# Designing a minibinder against a phage major tail protein

The target is the major tail protein of an uncultured Caudovirales phage.

Target sequence: MTRIKGKSIVFKVGTTDFAGAVKSVTFKSAPGEIGFGDYADSLDYTCEVTGFQDFAASSLWTQLFANPGATLQIEFAPHGNAVASATQPHFTASGYAESVPDFGGAAGEYFTYDLTIKLDGKPVKVVS

Starting binder, 63 residues: NVVVTAQYVPAADGGLPATLEYTFEFDEDAEVSEEEITRAVRRMERAFDRQERLFRRWKRRNQ

Co-folded model of the target and the binder:
């Protein structure tokens, strides 16, 4: 058993890695909503992120807050490796956030935010 | 370190396929091996593949 001190989840938006700004990442899959006269064609995929509020100009929070509706390129590396491989794959997807991240919180707590990213499809596994 | 939590919500009555959620939580205090992460990733992949199969089956029966 090997323990790697300081290892983090790689989480990129565009070309920028925000691993230190993210507390959790959840991938969801559910049948698409059925509207009047329509039928679900496919599964809907979403990525829910819990991150730390950081108001610095270059932070993930600030970029998301300033750019509502922007197309996001997501790359998740569960092993924290910079280059995807067959044994340590990455998962990529594109999508958009329906809303800007929130701010504020309870006294005595770390300030976090939640964001739901609607994905264009199933995340793609990358092995090279 | 990474703590991996997985949740699978099965279909309630054999209707629409279940919602699948798979969460990776970063916890600096947790001790998680590379092998544990690999197993969690493989479980995630298998769960999503299974849900796709269940969804395709449901579509064929209901169209």
């Amino acid at each position: 058993m090997t323990r790697i001190k300081g290892k983090s989840i790689v989480f990129k938006v565009g070309t920028t890695d925000f691993a230190g700004a993210v507390k959790s990442v959840t991938f969801k899959s559910a049948p698409g909503e059925i509207g009047f006269g329509d039928y679900a064609d496919s599964l809907d995929y979403t990525c829910e992120v819990t991150g730390f509020q950081d108001f610095a100009a270059s932070s993930l929070w600030t970029q998301l807050f300033a750019n509502p509706g922007a197309t996001l390129q997501i790359e998740f590396a569960p092993h924290g490796n910079a280059v995807a491989s067959a044994t340590q794959p990455h998962f990529t997807a594109s999508g958009y956030a329906e809303s800007v991240p929130d701010f504020g919180g309870a006294a005595g707590e770390y300030f976090t935010y939640d964001l739901t990213i609607k994905l264009d499809g199933k995340p793609v596994k990358v092995v090279s | 370190n990474v703590v991996v939590t997985a949740q699978y919500v099965p279909a309630a009555d054999g209707g629409l396929p279940a919602t699948l959620e798979y969460t990776f939580e970063f916890d600096e205090d947790a001790e998680v091996s590379e092998e544990e992460i690999t197993r969690a990733v493989r479980r995630m992949e298998r769960a999503f593949d299974r849900q796709e199969r269940l969804f395709r089956r449901w579509k064929r029966r209901n169209q």

All structures and effects described here are predictions from models, and none has been tested by experiment.

## Round 1: V2I

The V2I variant is predicted to engage the target about as strongly as the parent sequence, here the starting binder. Val2, in the binder's first strand, rests against target Ile9, and isoleucine does the same. The extra carbon finds no new partner, and the mutation is not kept.

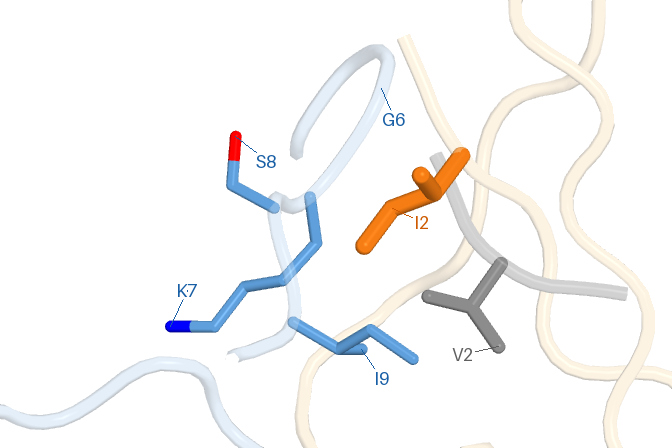
V2I near target Lys7 and Ile9, with the old binder laid onto the new pose, the old side chain in gray, the new one in orange and target residues in blue. Here and below, any dashes link polar atoms that lie close in one sampled model; the text goes by what most predictions agree on, which may be fewer bonds.

## Round 2: E34D

Next to the parent sequence, the E34D variant is expected to bind about equally well. Glu34, in the binder's helix, touches target Ile4 and forms a salt bridge with target Lys7. The shorter aspartate keeps the bridge and trades Ile4 for contact with target His79 and a hydrogen bond to target Gln88. Either acid seems to serve, and Glu34 stays.

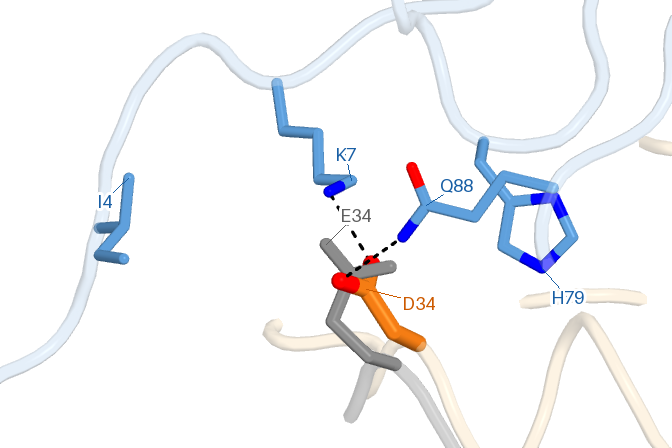
E34D with target Ile4, Lys7, His79 and Gln88.

## Round 3: F24L and W58R

Together, F24L and W58R may render the binder less potent than the parent sequence, according to the model. Phe24, in the binder's second strand, pairs its backbone with target Val25 and lies against target Phe76. Leucine preserves both interactions and adds target Phe27. At helix position 58, neither tryptophan nor arginine holds a lasting contact with the target. The contacts leave the decline unexplained, and both mutations are discarded.

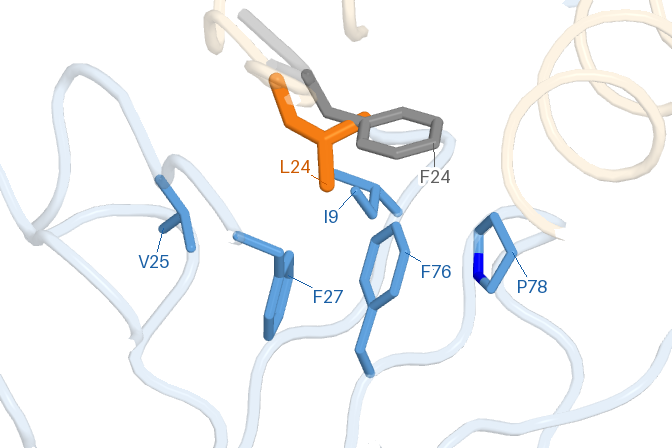
F24L with target Val25, Phe27 and Phe76.

## Round 4: V2Q

The V2Q variant engages the target, in the model, about as strongly as the parent sequence. Polar glutamine only grazes target Ile9, where valine sits snugly. Taken with V2I, this suggests that the hydrophobic contact contributes little. Val2 remains.

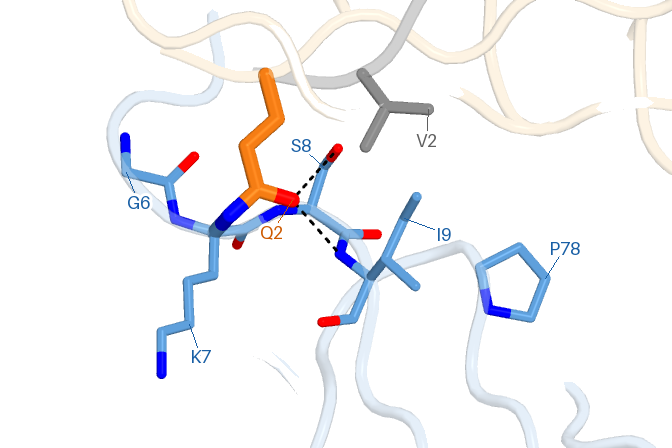
V2Q with target Lys7, Ser8 and Ile9.

## Round 5: E31R and E45K

Compared with the parent sequence, the variant carrying E31R and E45K is predicted to bind about equally well. Binder loop residue Glu31 touches target Arg3, a contact that arginine loses. In the helix, lysine at position 45 still lies against target Lys125, but gives up the glutamate's salt bridge to it and the contact with target Phe91.

The tolerance of both charge reversals suggests that these interactions are dispensable, perhaps because water competes well for surface charges. Neither mutation is kept.

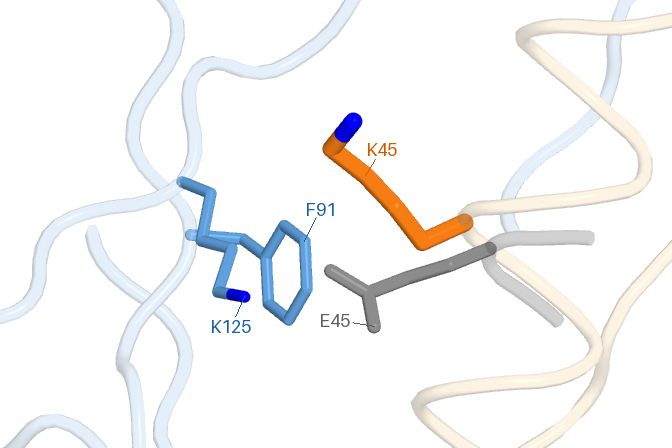
E45K with target Phe91 and Lys125.

## Round 6: Q51E

Q51E is expected to leave the binder about as potent as the parent sequence. Gln51, in the helix, hydrogen-bonds to the backbone and side chain of target Ser29 and touches target Leu43. Glutamate, which lacks the amide's hydrogen donor, loses those bonds and only brushes Leu43. New contacts from binder Phe24 and Met44 to target Phe27 may compensate. Gln51 stays.

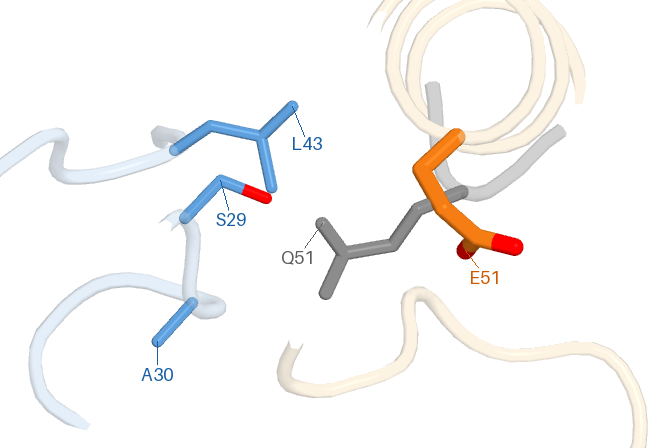
Q51E with target Ser29, Ala30 and Leu43.

## Round 7: Y22S

The Y22S variant is computed to engage the target about as strongly as the parent sequence. Binder Tyr22 belongs to the second strand and meets target Phe27 through backbone hydrogen bonding, which serine maintains. A residue that works through its main chain can often spare a large ring, as seems true here. The mutation is not carried forward.

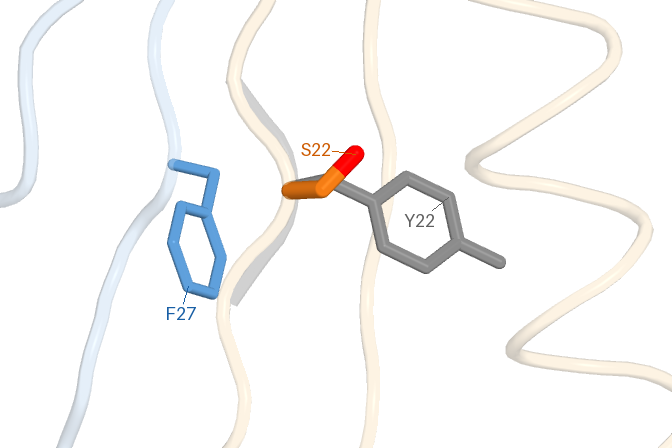
Y22S with target Phe27.

## Round 8: I37L

Next to the parent sequence, the I37L variant is predicted to bind far better. Ile37, in the binder's helix, touches target Lys7, Pro78 and His79, whereas leucine keeps only His79. Meanwhile, binder Phe24 gains target Phe27 and Pro78, and binder Thr19 gains target Lys28.

The contacts at position 37 do not themselves explain the gain. Leucine branches farther from the backbone than isoleucine and suits a helix better, so it may let the helix and strand settle together against the target. The I37L variant becomes the parent sequence.

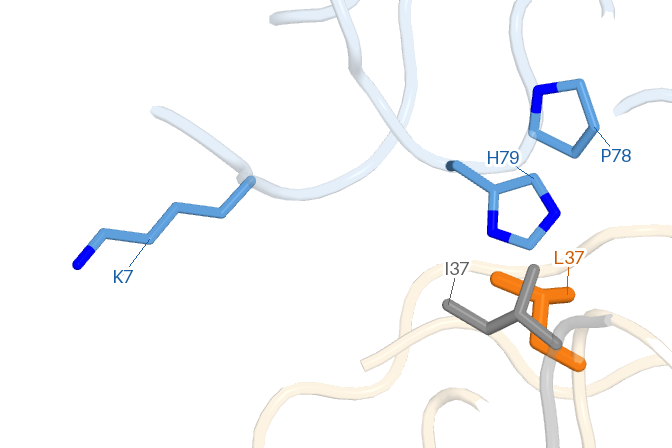
I37L with target Lys7, Pro78 and His79.

## Round 9: T19V and E52Y

T19V with E52Y is expected to make the binder less potent than the parent sequence. At strand position 19, valine resembles threonine in shape and retains the contacts with target Lys28 and Ala30. In the helix, Glu52 forms a salt bridge with target Lys122 and a hydrogen bond with target Tyr45. Tyrosine loses both and keeps only target Leu43.

The lost polar interactions are the likelier cause, although neither mutation is tried alone. Both are dropped.

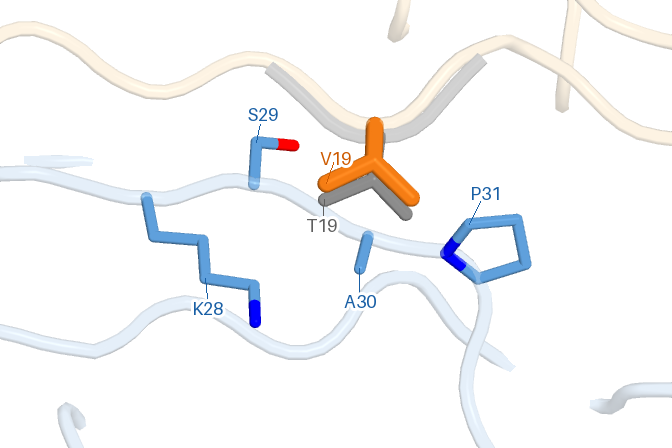
T19V with target Lys28 and Ala30.

## Round 10: L37A and K59Q

The variant with L37A and K59Q engages the target far less strongly than the parent sequence in the prediction. Alanine hardly reaches target His79, against which binder Leu37 rests, and binder Phe24 loses target Pro78. Near the helix's end, Lys59 touches target Asp41 and hydrogen-bonds to its backbone. Glutamine keeps that bond, adds one to the backbone of target Ala40 and touches target Tyr39.

Given round 8, a cavity at position 37 is a plausible cause, but removing a positive charge beside Asp41 could also matter. The parent sequence is unchanged.

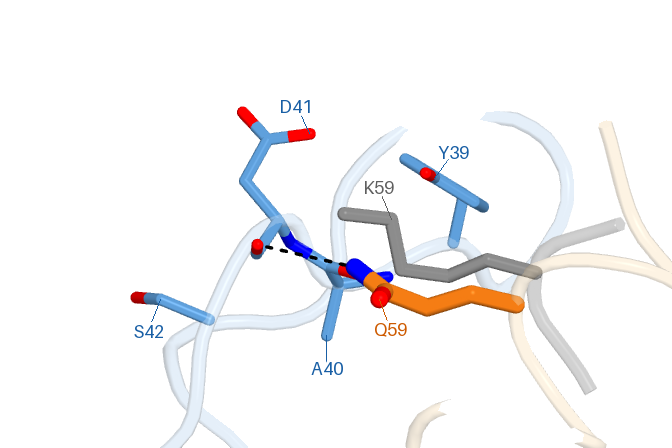
K59Q with target Tyr39, Ala40 and Asp41.

## Round 11: V2S and F55Q

Relative to the parent sequence, the variant with V2S and F55Q is predicted to bind worse. Serine at binder position 2 still touches target Ile9. Phe55, in the helix, lies across target Asp41, Ser42 and Leu43. Glutamine keeps the latter two and hydrogen-bonds to the backbone of target Ala40.

Since position 2 tolerates other changes, suspicion falls on F55Q: a hydrogen bond may be a poor exchange for a broad nonpolar ring. Neither mutation is retained.

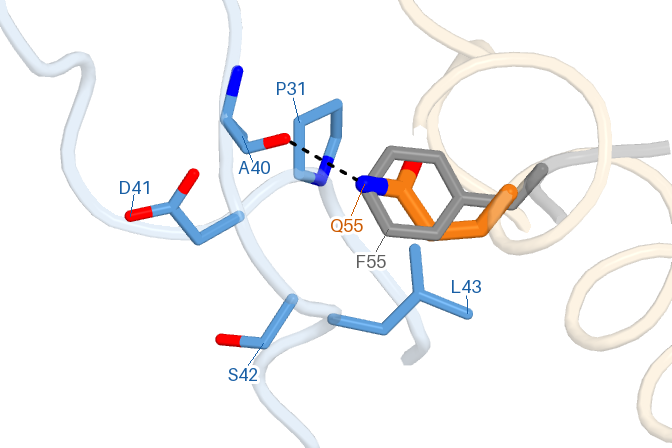
F55Q with target Ala40, Asp41, Ser42 and Leu43.

## Round 12: F24L and F55M

F24L and F55M together are modelled as making the binder far less potent than the parent sequence. Binder Phe24 now sits among target Phe27, Phe76 and Pro78. Leucine keeps the backbone pairing with target Val25 but, of that cluster, reaches only Phe76. Methionine at binder position 55 covers the same loop residues as phenylalanine and adds target Ala40.

Both positions may prefer a flat, rigid ring, consistent with rounds 3 and 11, though no variant isolates either. Both phenylalanines stay.

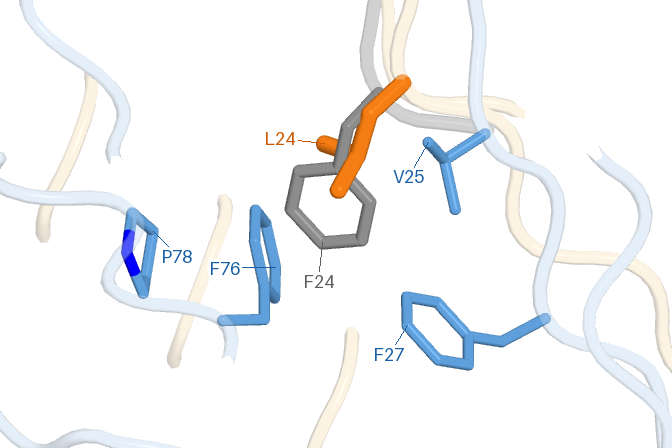
F24L with target Val25, Phe27, Phe76 and Pro78.

## Round 13: E25V

The E25V variant is predicted to engage the target less strongly than the parent sequence. Glu25, in the binder's second strand, lies against target Ser24, while the shorter valine only skims Ser24 and Lys23. Its neighbor, binder Phe26, shifts from target Lys7 toward Ile9 and Phe11.

Valine generally suits strands, but this site may favor a longer, polar side chain, perhaps with a negative charge near Lys23. Glu25 is retained.

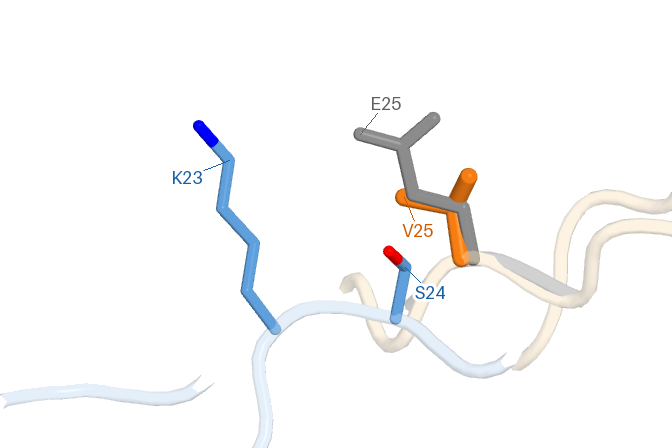
E25V with target Lys23 and Ser24.

## Round 14: T19F and Y22E

Beside the parent sequence, the variant with T19F and Y22E is expected to bind far worse. Phenylalanine at binder position 19 keeps target Ala30 but loses target Lys28. Glutamate at binder position 22 maintains the backbone bond to target Phe27, while binder Phe24 loses target Pro78.

Serine is tolerated at 22 in round 7, so loss of the tyrosine ring is an unlikely explanation. A charge near the hydrophobic cluster, excess bulk at 19, or both may disturb the strand. The pair is discarded.

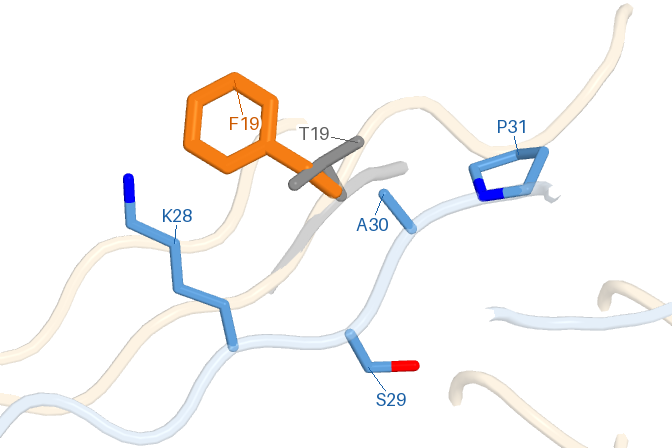
T19F with target Lys28, Ser29 and Ala30.

## Round 15: Y22L and F26R

In the model, Y22L with F26R renders the binder far less potent than the parent sequence. Leucine at binder position 22 preserves the backbone bond to target Phe27. Phe26, at the end of the same strand, rests against target Lys7. Arginine keeps the backbone pairing with target Lys23 but leaves Lys7, lying along Lys23 and hydrogen-bonding to the backbone of target Ala19.

Replacing a ring with a positive charge near these lysines is plausibly costly, although Y22L may contribute. Neither mutation is kept.

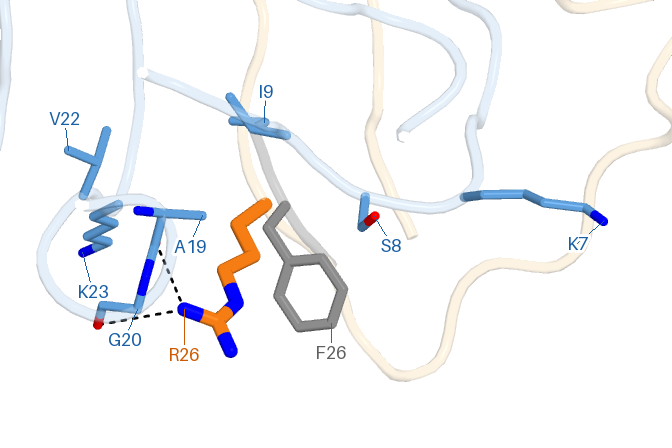
F26R with target Lys7, Ala19 and Lys23.

## Round 16: N1G and F48V

The variant with N1G and F48V is predicted to engage the target more strongly than the parent sequence. Neither asparagine nor glycine at the binder's first position holds onto the target in this comparison. Phe48, in the helix, touches target Phe27, Ser29 and Lys122, whereas valine makes only glancing contact with the last two. Elsewhere, binder Thr38 gains hydrogen bonds to target His79 and the backbone of target Thr87, and binder Phe26 gains target Ile9.

A smaller residue at 48 may let the helix seat more comfortably, but the credit cannot be divided. Both mutations enter the parent sequence.

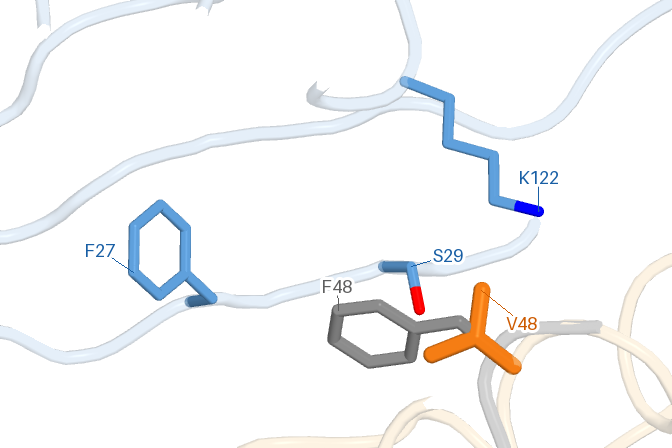
F48V with target Phe27, Ser29 and Lys122.

## Round 17: T38A

Next to the new parent sequence, the T38A variant is computed to bind about equally well. Alanine has no hydroxyl, so this helix position loses its hydrogen bonds to target His79 and Thr87. Those bonds therefore seem unlikely to explain the preceding gain. Thr38 stays.

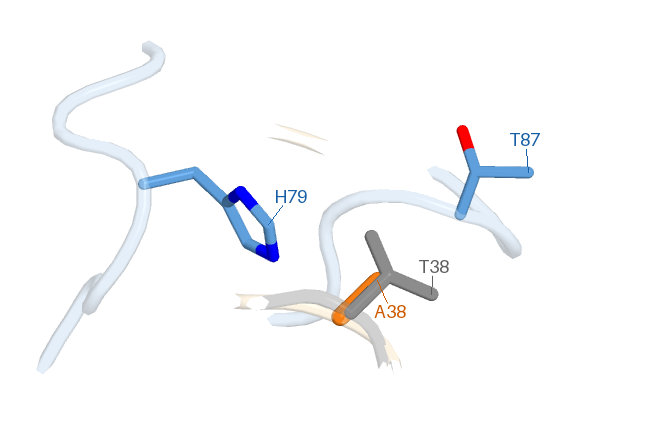
T38A with target His79 and Thr87.

## Round 18: L16R and T38A

L16R with T38A is expected to leave the binder less potent than the parent sequence. Binder loop residue Leu16 touches target Pro31 and Tyr39. Arginine keeps Pro31 and hydrogen-bonds to the backbone of target Gly32, but loses Tyr39. Binder Pro17 and Trp58 also lose their contacts with Pro31 and Tyr39, respectively. Alanine at 38 again forfeits the threonine's hydrogen bonds.

Because T38A alone has little effect, L16R is the probable cause, perhaps by breaking up a small hydrophobic patch. Neither mutation is kept.

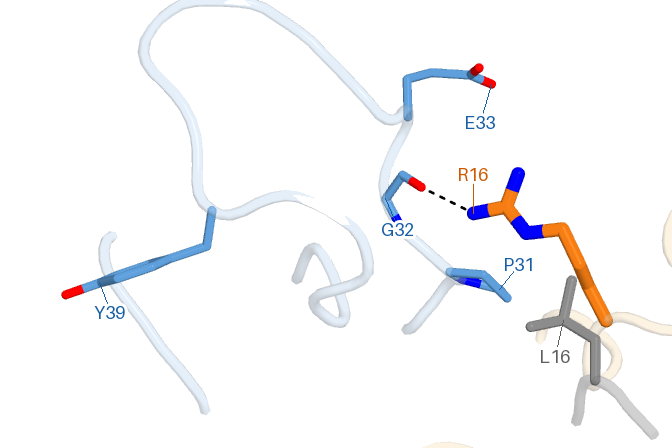
L16R with target Pro31, Gly32 and Tyr39.

## The final design

The best design is the variant from round 16, which carries N1G, I37L and F48V. It is predicted to bind far better than the starting binder, and its interface is modelled with confidence.

Final sequence: GVVVTAQYVPAADGGLPATLEYTFEFDEDAEVSEEELTRAVRRMERAVDRQERLFRRWKRRNQ

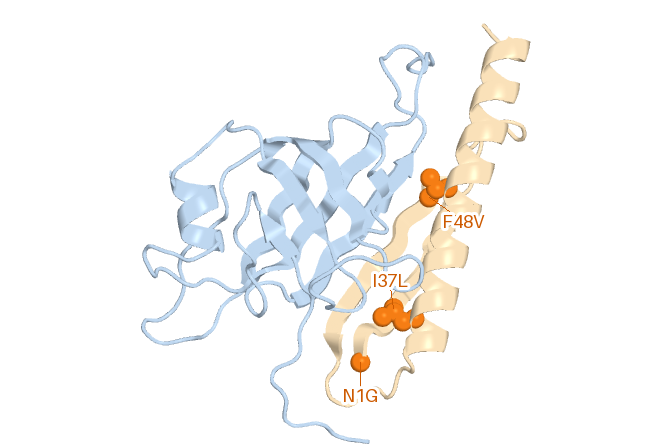
The whole final complex, with the target in pale blue, the binder in pale orange and the side chains that differ from the start as orange spheres.

## What this target wants from a binder

The predictions favor a strand that pairs with the target's edge, with a helix lying alongside. The backbones of binder Leu20, Tyr22 and Phe24 meet target Ser29, Phe27 and Val25. On this strand, the better designs keep a small residue at 19, glutamate at 25, and aromatic rings at 24, against target Phe27, Phe76 and Pro78, and at 26, beside target Lys7 and Ile9.

Along the helix, the clearest predicted preference is leucine at 37, next to target His79. The models also appear to favor an acid at 52 for target Lys122 and Tyr45, and phenylalanine at 55 against the target's Asp41 to Leu43 loop. Valine suffices at 48, and a hydrophobic residue seems preferred at loop position 16, by target Pro31 and Tyr39. Binder positions 2, 31, 34, 38, 45 and 51 tolerate the substitutions tried.

The predictions argue against valine at 25 and arginine at 16. Less firmly, because the evidence comes from paired mutations, they disfavor shrinking position 37, replacing the rings at 24, 26 or 55, removing the acid at 52, and combining bulk at 19 with charge at 22. Overall, the modelled fit of a side chain appears to matter more than how many contacts it makes.